# Side-chain changes in an antibody Fv against an HPt domain-containing protein

Our target was an HPt domain-containing protein from Planctomycetota.

Target sequence: MEFNINPNHQQQPTNRLVSTYSGDPEIHDLVVEFVREMPHRVRLANEAFMRGDRLRLQFWAHQMHGGAGGYGFLEISKKAAILEKTISTNQPLENIFQALLVVTNLCERASAN

Starting antibody Fv: VH: QVQLVQSGAEVKKPGSSVKVSCKASGGLSSNYLLSWVRQAPGQGLEWMGWILPSVNKANYAQKFQGRVIITADESSNTAYMELNSLKSEDTAVYYCAKLKVIIAGPDSDTALLVFDIWGQGTMVTVSS VL: DIVLTQTPLSLPVSLGDQASISCRSSQSLVNSEGYNFLHWYLQKPGQSPKLLIYKVSDRASGVPDRFSGSGSGTDFTLKISRVEAEDLGVYFCSQDFNLLPLTFGAGTKLELK

Modelled complex:
């Protein structure tokens, strides 16, 4: 009898990264808009990395570091600061990509609720 | 369920080229990573390169640099691997496979890449 | 390139046996946070490889608990506590510590005596 392997099943601790402002009616619409734009932000970061545009990727990381916390995504802000630092200290490409993968994974999991 | 469906088997002469397609279906995000991996008969697995289809940009293992071209057409969700100047040692099953990013733990700075979805494979035979 | 050396290359078993497969890396696969970049795949006859275990010891979804992984640094082990017919095939270890290239072990064929 063949055992079942589900290669698509995700083994991560959580599927959603919920905004710390998910219950705040004053800013909820802003959080929803911020989350809705995440796939586009991820594409821009990936494009900058793949084209070797270090300055554009650094600027992207800087903006996420400075802005994500205000939408209740402190972990995104923290990991974006790490990505920004890997670029500004001229670390190897593998280190920059590692940091980028962490940030973009969180960005794709971001949720307003 | 996400699926990767590859083009059919090919028989090629030495010195020619082959282009294998890989069509993705079933709910992939636009920002996935796709690799090509080959397996010669009775042998292990050899990573050839990867692509981000959303930006149509690839990186290659040095062994294949200059002979392999990996491309993607985002509008049709199809990626391609073209291998040029074929030799008999290029006889293999060629797989496309999707990379999944796993964060190693809670609040971790570590991302892991694993192959979570594989195409069915495309046999390419190079013989005179 | 990181070389992964698997032993044995062929492992004949009877159903119900315990099986043990070794993977040794040419360099350490542990990063500064203590995570090891070592994964296991199973390729059953006539099939594509499928993820079995990631991050040394974490089972992919649907993988039975008779599969266990252990190790750190350069030495890693996959164990099957009681081999069943559906466990037959070729087991590969893989690493993503270095991304260019990703590499695999040569495989261990688990087969009936």
């Amino acid at each position: 009898m063949e055992f079942n392997i589900n290669p698509n099943h995700q083994q991560q601790p959580t599927n959603r990264l919920v905004s710390t402002y998910s219950g705040d009616p004053e800013i909820h619409d802003l959080v929803v808009e911020f989350v809705r734009e995440m796939p586009h932000r991820v594409r821009l970061a990936n494009e900058a990395f793949m084209r070797g545009d270090r300055l554009r990727l650094q600027f992207w990381a800087h903006q996420m570091h400075g802005g994500a916390g205000g939408y209740g995504f402190l972990e995104i802000s923290k990991k974006a600061a790490i990505l920004e630092k890997t670029i500004s200290t001229n670390q190897p490409l593998e280190n920059i990509f590692q940091a980028l993968l962490v940030v973009t994974n969180l960005c794709e999991r971001a949720s307003a609720n | 369920q996400v699926q990767l469906v590859q083009s059919g088997a090919e028989v090629k002469k030495p010195g020619s080229s082959v282009k294998v397609s890989c069509k993705a279906s079933g709910g992939l995000s636009s920002n996935y990573l796709l690799s090509w991996v080959r397996q010669a008969p009775g042998q292990g697995l050899e990573w050839m390169g990867w692509i981000l289809p959303s930006v149509n940009k690839a990186n290659y293992a040095q062994k294949f640099q200059g002979r392999v071209i990996i491309t993607a057409d985002e509008s049709s969700n199809t990626a391609y691997m073209e291998l040029n100047s074929l030799k008999s040692e290029d006889t293999a099953v060629y797989y496309c496979a999707k990379l999944k990013v796993i964060i190693a733990g809670p609040d971790s700075d570590t991302a892991l890449l694993v192959f979570d979805i594989w195409g069915q494979g495309t046999m390419v035979t190079v013989s005179s | 390139d990181i070389v992964l050396t698997q032993t044995p290359l062929s492992l004949p078993v009877s159903l119900g046996d315990q099986a043990s497969i070794s993977c040794r890396s040419s360099q350490s696969l542990v990063n500064s946070e203590g995570y090891n970049f070592l994964h296991w795949y199973l390729q059953k006859p006539g099939q594509s490889p499928k993820l079995l275990i990631y991050k040394v010891s974490d089972r992919a979804s649907g993988v039975p608990d008779r599969f266990s992984g252990s190790g750190s640094g350069t030495d890693f082990t996959l164990k099957i506590s009681r081999v069943e017919a559906e466990d037959l095939g070729v087991y590969f270890c893989s690493q993503d510590f270095n991304l260019l290239p990703l590499t695999f072990g040569a495989g261990t064929k688990l087969e009936l005596k």

Every structure and binding outcome here was a computational prediction, and none was measured.

## H:Ser54→Thr, H:Ile102→Gly, H:Ile103→Ser

We began with H:Ser54→Thr, H:Ile102→Gly and H:Ile103→Ser, which were expected to reduce affinity sharply relative to the starting design, our reference until something beat it. (H: and L: mark the heavy and light chains, each numbered sequentially; unprefixed residues are the target's.)

H:Ser54 in CDR-H2 had made a backbone hydrogen bond with Arg43. In CDR-H3, H:Ile103 had packed against Val102 and Asn105, while H:Ile102 had no stable contact. The mutant could not be placed reliably, perhaps because serine offered less nonpolar surface and glycine loosened the loop.

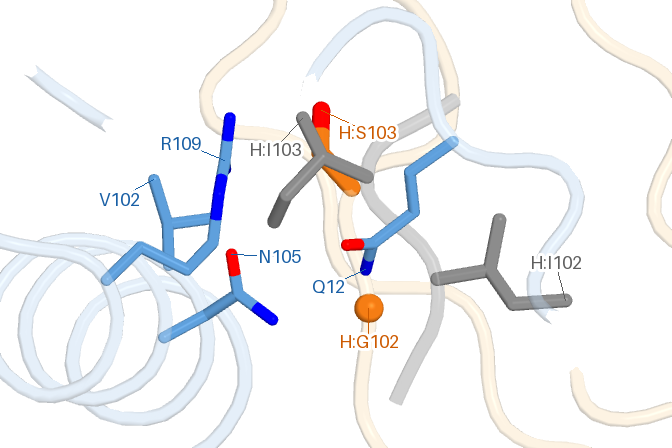
H:Ile103→Ser and H:Ile102→Gly are overlaid on the reference pose near Val102, Asn105 and Arg109, with old side chains gray, new ones orange and target residues blue. Only one of the repeated predictions is pictured each time, with dashes for its possible hydrogen bonds; only those that persist from model to model count as bonds in the text.

## H:Ser108→Tyr, L:Phe37→Leu, L:Leu99→Ala

The mutant carrying H:Ser108→Tyr, L:Phe37→Leu and L:Leu99→Ala was less likely to bind, by the model. Tyrosine only grazed Lys79, where serine had made a backbone hydrogen bond. L:Leu37 lost a faint contact with Gln98, though L:Ala99 still met Phe97. The antibody shifted and the H:Asp107 salt bridge to Lys79 opened, so the bulky ring may have disturbed this charged patch.

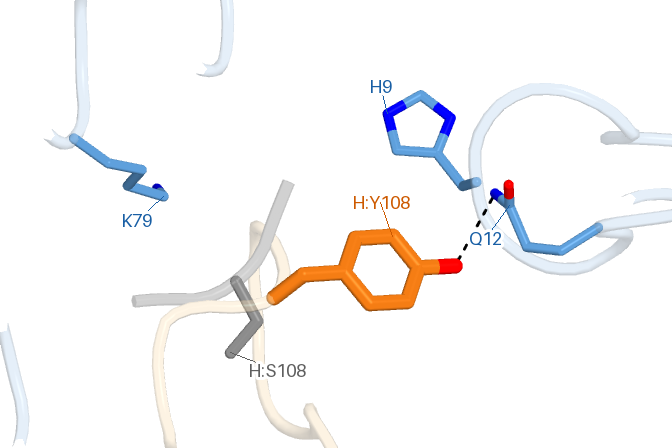
H:Ser108→Tyr is shown with His9, Gln12 and Lys79.

## H:Ile117→Pro, L:Phe37→Met, L:Tyr54→Thr

Together, H:Ile117→Pro, L:Phe37→Met and L:Tyr54→Thr were expected to enhance affinity greatly, and this mutant became the reference. Their own contacts did not explain why: L:Met37 brushed Gln98 as phenylalanine had, and the other two positions stayed clear of the target. Elsewhere, H:Ser30 settled against Pro39 and Val42 and made a backbone hydrogen bond with Asn46, while H:Asn31 left Val42. The effect may have been indirect, through loop shape.

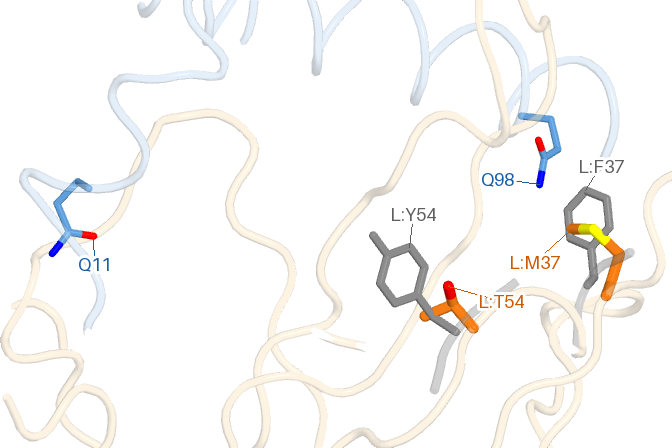
L:Phe37→Met and L:Tyr54→Thr are shown with Gln11 and Gln98.

## H:Leu52→Gln, H:Ser54→Leu, H:Asp109→Leu

H:Leu52→Gln, H:Ser54→Leu and H:Asp109→Leu were predicted to be strongly deleterious. Polar H:Gln52 kept Asn46 but let go of Met50, which H:Trp50 also lost. H:Leu54 exchanged the hydrogen bond with Arg43 for packing. H:Leu109 lay against Lys79 and Ile82 but could not form aspartate's salt bridge to the lysine. The new packing apparently failed to repay these losses.

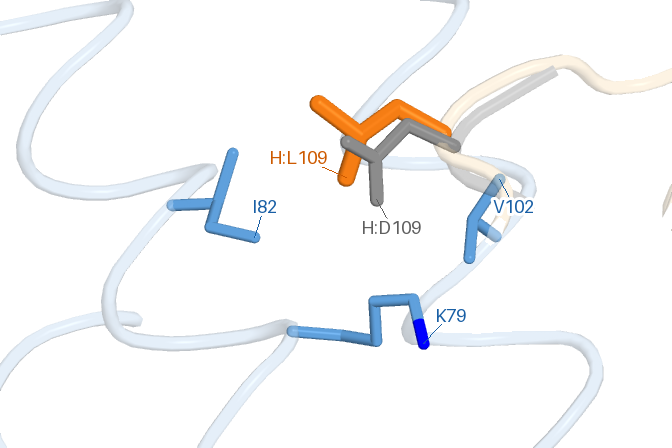
H:Asp109→Leu is shown with Lys79, Ile82 and Val102.

## H:Ser30→Asn, H:Ser54→Tyr, H:Asp109→Phe

With H:Ser30→Asn, H:Ser54→Tyr and H:Asp109→Phe, expected affinity fell steeply. H:Ser30 in CDR-H1 had hydrogen-bonded with Pro39, Asn46 and Glu108, but asparagine held no lasting contact, and neither did H:Tyr54. As the pose shifted, H:Phe109 abandoned Lys79 for a patch around Leu57, Leu93 and Ile96, and framework H:Glu74 lost its salt bridge to Arg43. A new hydrophobic contact seemed poor compensation for those polar anchors.

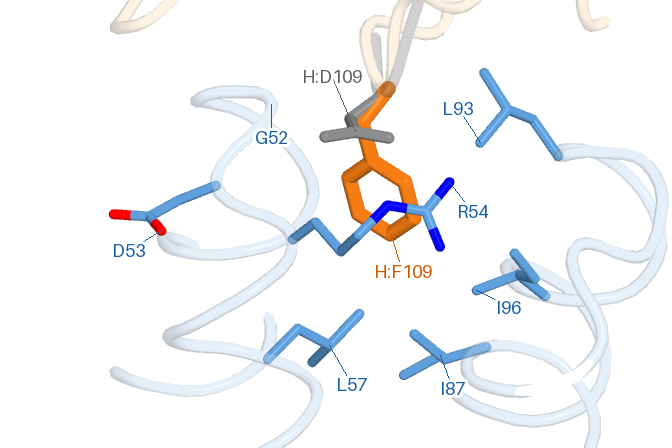
H:Asp109→Phe is shown near Leu57, Leu93 and Ile96, with the old binder overlaid on the new pose.

## H:Asn31→Thr, H:Ser54→Gly, H:Leu113→Tyr

Combining H:Asn31→Thr, H:Ser54→Gly and H:Leu113→Tyr made binding far less likely, by the model, and left no trustworthy pose. H:Asn31 had hydrogen-bonded to the Thr104 backbone and rested on Glu108, H:Ser54 had held Arg43, and H:Leu113 had packed on Leu101. Threonine may have lacked the amide's reach, or tyrosine may have crowded the leucine pairing.

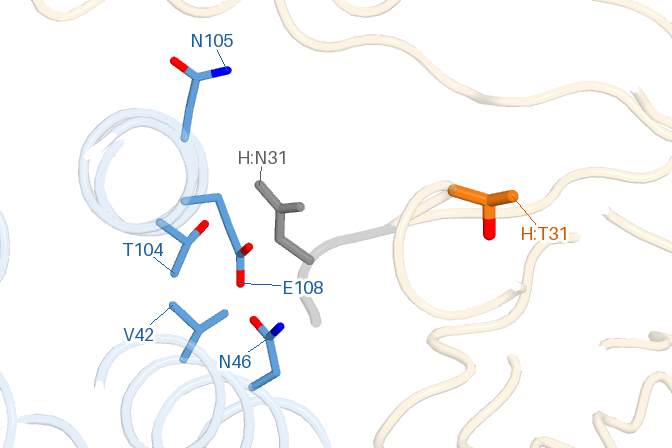
H:Asn31→Thr is overlaid on the reference pose near Val42, Thr104 and Glu108.

## H:Asp107→Leu, H:Thr110→Ser, L:Met37→Val

The changes H:Asp107→Leu, H:Thr110→Ser and L:Met37→Val were predicted to be harmful. Leucine removed a like-charge encounter with Glu75 and kept the backbone hydrogen bond with Lys79, but gave up salt bridges to Lys78 and Lys79. Those attractions may have outweighed the repulsion. H:Ser110 remained peripheral, L:Val37 no longer reached Gln98, and L:Leu99 replaced H:Leu113 against Leu101.

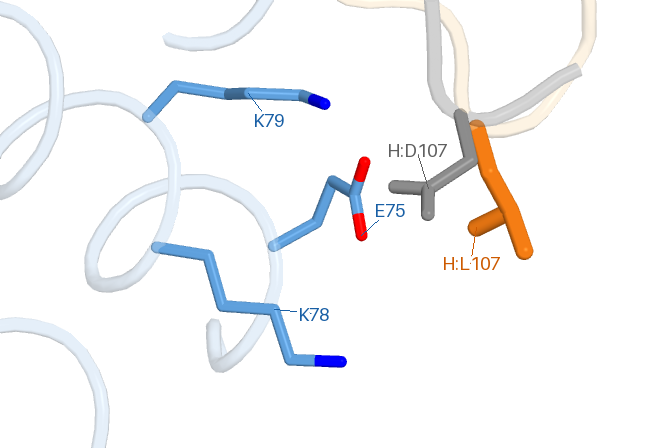
H:Asp107→Leu is shown with Glu75, Lys78 and Lys79.

## H:Ser30→Asp, H:Ser108→Thr, L:Phe97→Ala

For H:Ser30→Asp, H:Ser108→Thr and L:Phe97→Ala, the prediction was a large loss of affinity. No dependable pose emerged, so we could only infer causes. Aspartate put a negative charge where a hydroxyl had sat beside Glu108. Threonine added a branch at the backbone contact with Lys79, and alanine removed a ring that had only skimmed Glu94.

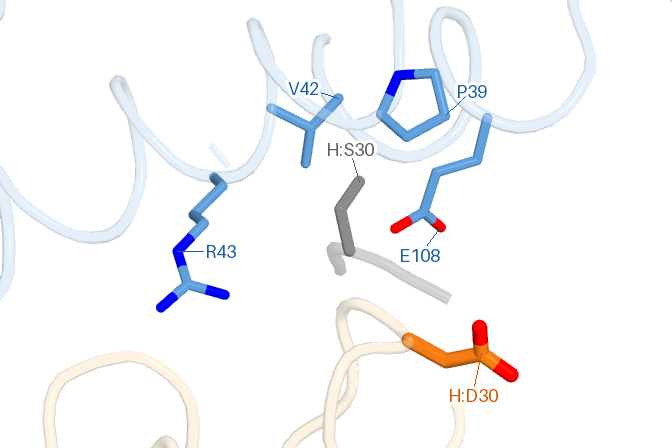
H:Ser30→Asp is shown with Pro39, Val42, Arg43 and Glu108.

## H:Asn31→Val, H:Val55→Gly, L:Asn98→Val

H:Asn31→Val, H:Val55→Gly and L:Asn98→Val together were predicted to be very harmful. Valine could not replace the amide's hydrogen bond to Thr104, and glycine had no side chain to lay against Asn46 and Glu47. Both positions disengaged, while L:Val98 stayed at the fringe of Glu94. In the shifted pose H:Tyr32 found Asn46 and Leu101, but H:Ser30 lost Pro39, Val42 and Asn46.

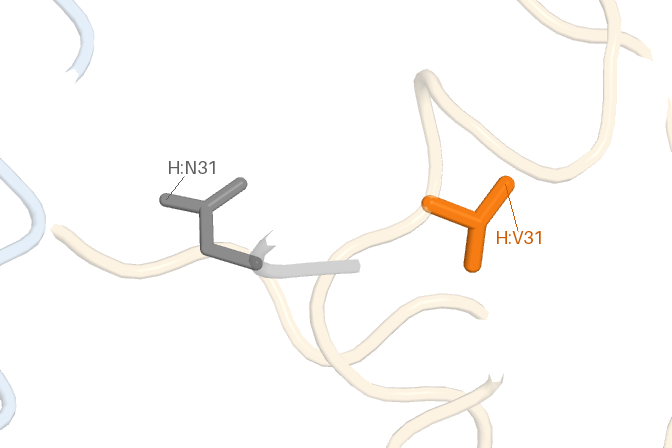
H:Asn31→Val is shown with the old binder overlaid on the new pose and no target residue near enough to draw.

## H:Asn31→Tyr, H:Thr110→Trp, H:Leu113→Trp

Introducing H:Asn31→Tyr, H:Thr110→Trp and H:Leu113→Trp was expected to reduce affinity severely. Large rings replaced smaller side chains facing Thr104 and Glu108, Gln98 and Val102, and Leu101, respectively. The model found no convincing arrangement. Crowding against this target helix was plausible, though no single ring could be blamed.

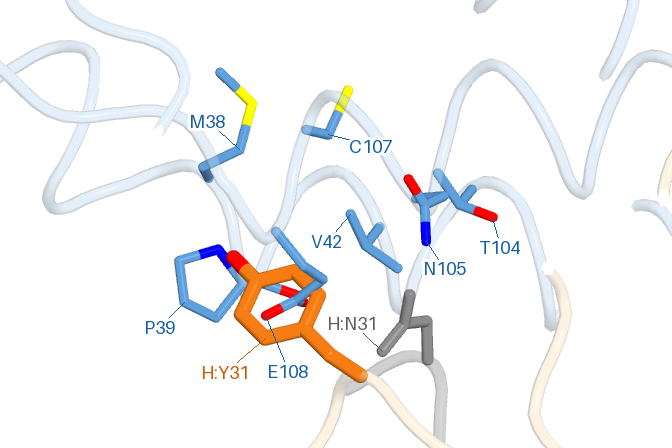
H:Asn31→Tyr is overlaid on the reference pose near Pro39, Val42, Thr104 and Glu108.

## H:Trp50→Leu, H:Ile103→Thr, L:Leu99→Arg

The model judged the mutant with H:Trp50→Leu, H:Ile103→Thr and L:Leu99→Arg much less likely to bind. Tryptophan had spanned Met50 and Phe97, whereas leucine held neither, and H:Thr103 left Val102 and Asn105. The antibody docked differently: L:Arg99, whose predecessor had met Glu94 and Phe97, now hydrogen-bonded to Asn46 and Thr104 and lay across Met50, Phe97 and Leu101. One well-connected residue apparently could not replace the original hydrophobic fit.

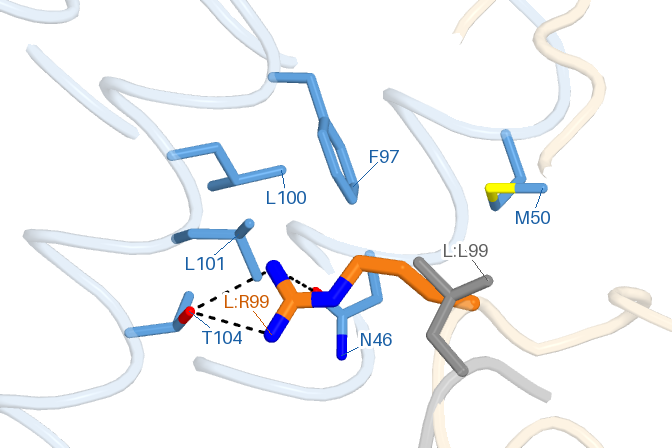
L:Leu99→Arg is shown near Asn46, Met50, Phe97 and Thr104, with the old binder overlaid on the new pose.

## H:Ala58→Tyr, H:Val101→Gln, H:Ile103→Leu

Next came H:Ala58→Tyr, H:Val101→Gln and H:Ile103→Leu, predicted to be highly deleterious, with the pose unresolved. H:Ala58 had sat at the edge of Met50, H:Val101 against Asn105, and H:Ile103 against Val102 and Asn105. Leucine preserved hydrophobicity, so branching may have mattered at that position, though the added bulk of glutamine or tyrosine could equally have been responsible.

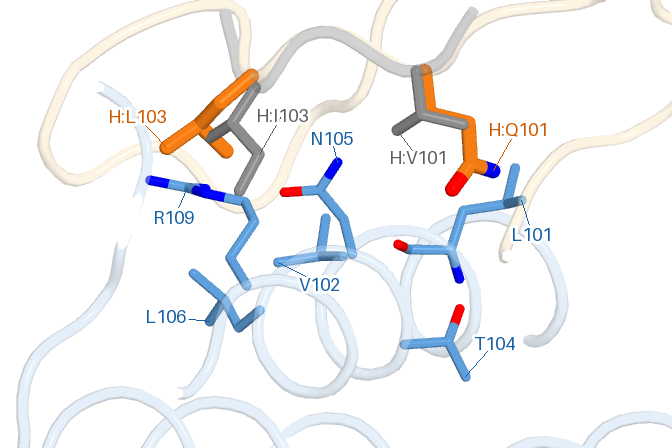
H:Val101→Gln and H:Ile103→Leu are overlaid on the reference pose near Leu101, Val102 and Asn105.

## H:Asn31→His, H:Leu33→Val, H:Ser54→Asp

Under H:Asn31→His, H:Leu33→Val and H:Ser54→Asp, predicted affinity dropped a long way. Histidine kept Glu108 but missed the Thr104 hydrogen bond, and H:Val33 swapped a glancing contact with Phe97 for one with Leu101. Aspartate touched Arg43 without forming a salt bridge and hydrogen-bonded to Asn46 instead. H:Ser30 also lost its bond to Glu108, suggesting that this polar network was easily upset.

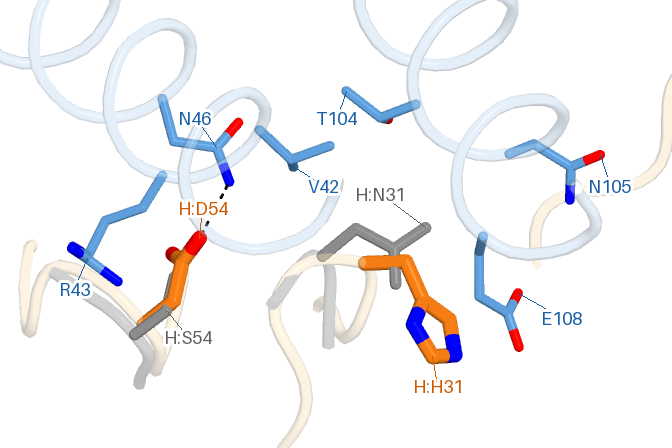
H:Asn31→His and H:Ser54→Asp are shown with Arg43, Asn46, Thr104 and Glu108.

## H:Lys57→Arg, L:Asp96→Ser, L:Leu99→Pro

H:Lys57→Arg, L:Asp96→Ser and L:Leu99→Pro were predicted to be beneficial, and all three entered the reference. Lysine in CDR-H2 had touched only Met50. Arginine also reached Glu47, forming a salt bridge, and packed against Arg51 despite their like charges. In CDR-L3, L:Ser96 came just within reach of Gln98, L:Pro99 kept Phe97 but lost the backbone bond with Glu94, and L:Leu100 gained Leu93. Arginine's reach and a stiffer loop could both have contributed.

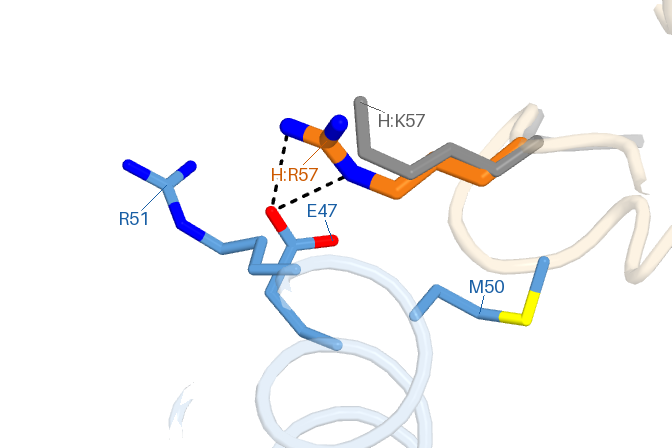
H:Lys57→Arg is shown with Glu47, Met50 and Arg51.

## H:Leu52→Ile, H:Thr110→Ser, H:Ala111→Gly

The combination of H:Leu52→Ile, H:Thr110→Ser and H:Ala111→Gly was expected to reduce affinity. Isoleucine preserved the packing on Asn46 and Met50, and H:Ser110 still grazed Val102. The clearest loss came at H:Gly111, which gave up alanine's packing on Leu101 and its backbone hydrogen bond with Gln98. A methyl group may have both filled space and steadied CDR-H3.

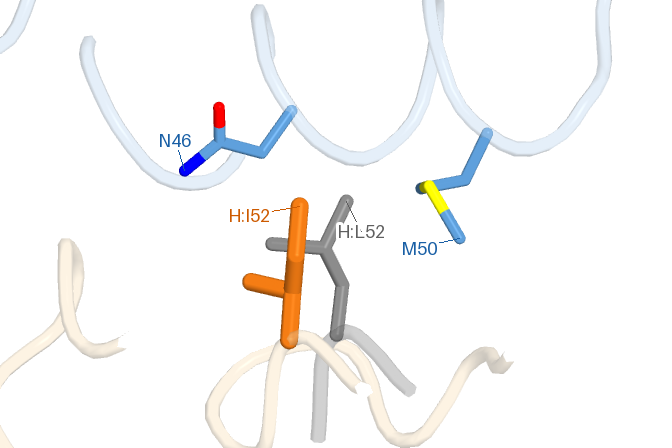
H:Leu52→Ile is shown with Asn46 and Met50.

## H:Thr110→Ile, L:Pro99→Gly, L:Leu100→Ile

With H:Thr110→Ile, L:Pro99→Gly and L:Leu100→Ile, binding became much less likely, by the model. H:Ile110 stayed marginal, like threonine. However, L:Gly99 released Phe97, and L:Ile100 kept Phe97 but lost Leu93 and Glu94. The pose moved, and H:Ser30 lost Pro39, Val42 and Glu108. Glycine's flexibility and isoleucine's earlier branch may have loosened the hold of CDR-L3.

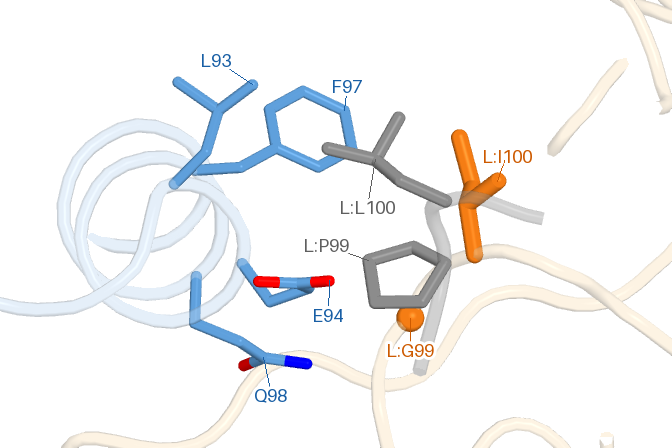
L:Leu100→Ile and L:Pro99→Gly are shown with Leu93, Glu94, Phe97 and Gln98.

## H:Leu52→Ile, L:Val30→Leu, L:Pro101→Ala

H:Leu52→Ile, L:Val30→Leu and L:Pro101→Ala were predicted to be helpful, and this mutant took over as the reference. Isoleucine again packed on Asn46 and Met50, and neither light-chain position engaged the target before or after. The pose shifted so that H:Asn31 replaced H:Ser30, packing on Val42 and hydrogen-bonding to Glu108 and the Pro39 backbone. The direct contacts left the gain unexplained, and H:Ile52 had now appeared in both a better and a worse mutant.

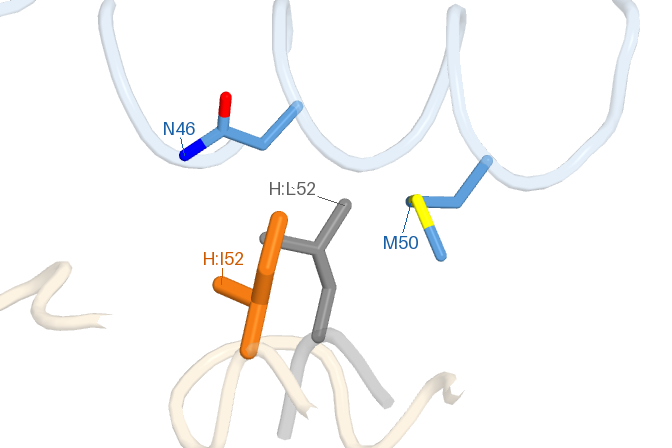
H:Leu52→Ile is shown beside Asn46 and Met50.

## The design and its target

That last reference was the best overall, with a confidently modelled interface and predicted binding far better than at the start. It carried H:Leu52→Ile, H:Lys57→Arg, H:Ile117→Pro, L:Val30→Leu, L:Phe37→Met, L:Tyr54→Thr, L:Asp96→Ser, L:Leu99→Pro and L:Pro101→Ala.

Final sequence: VH: QVQLVQSGAEVKKPGSSVKVSCKASGGLSSNYLLSWVRQAPGQGLEWMGWIIPSVNRANYAQKFQGRVIITADESSNTAYMELNSLKSEDTAVYYCAKLKVIIAGPDSDTALLVFDPWGQGTMVTVSS VL: DIVLTQTPLSLPVSLGDQASISCRSSQSLLNSEGYNMLHWYLQKPGQSPKLLITKVSDRASGVPDRFSGSGSGTDFTLKISRVEAEDLGVYFCSQSFNPLALTFGAGTKLELK

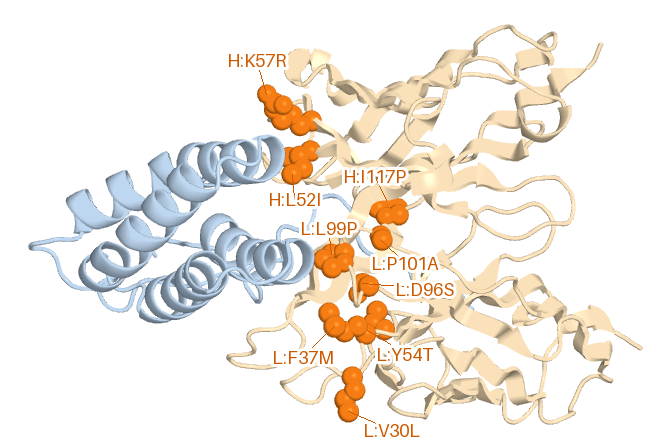
The whole final complex is shown with the target pale blue, the binder pale orange and side chains that differ from the start as orange spheres.

So what did this target want? Changes always came in groups, so each preference remained an inference. The predictions favored well-fitted nonpolar side chains on its helices: aromatic H:Trp50 across Met50 and Phe97, isoleucine or leucine at H:52, and L:Pro99 and L:Leu100 around Phe97. Along Leu101, Val102 and Asn105, they favored the modest aliphatic side chains of H:Val101, H:Ile103, H:Ala111 and H:Leu113.

Around that core, they favored acidic H:Asp107 and H:Asp109 near Lys79, H:Glu74 opposite Arg43, and small polar residues at H:Ser30, H:Asn31, H:Ser54 and H:Ser108. They also favored the long H:Arg57 over Met50 and Arg51, although its Glu47 salt bridge was absent from the final pose.

The predictions argued against large rings at compact contact positions, glycine where a side chain had packed, an acid beside Glu108, and trading the salt bridges to Lys79 for hydrophobic contact.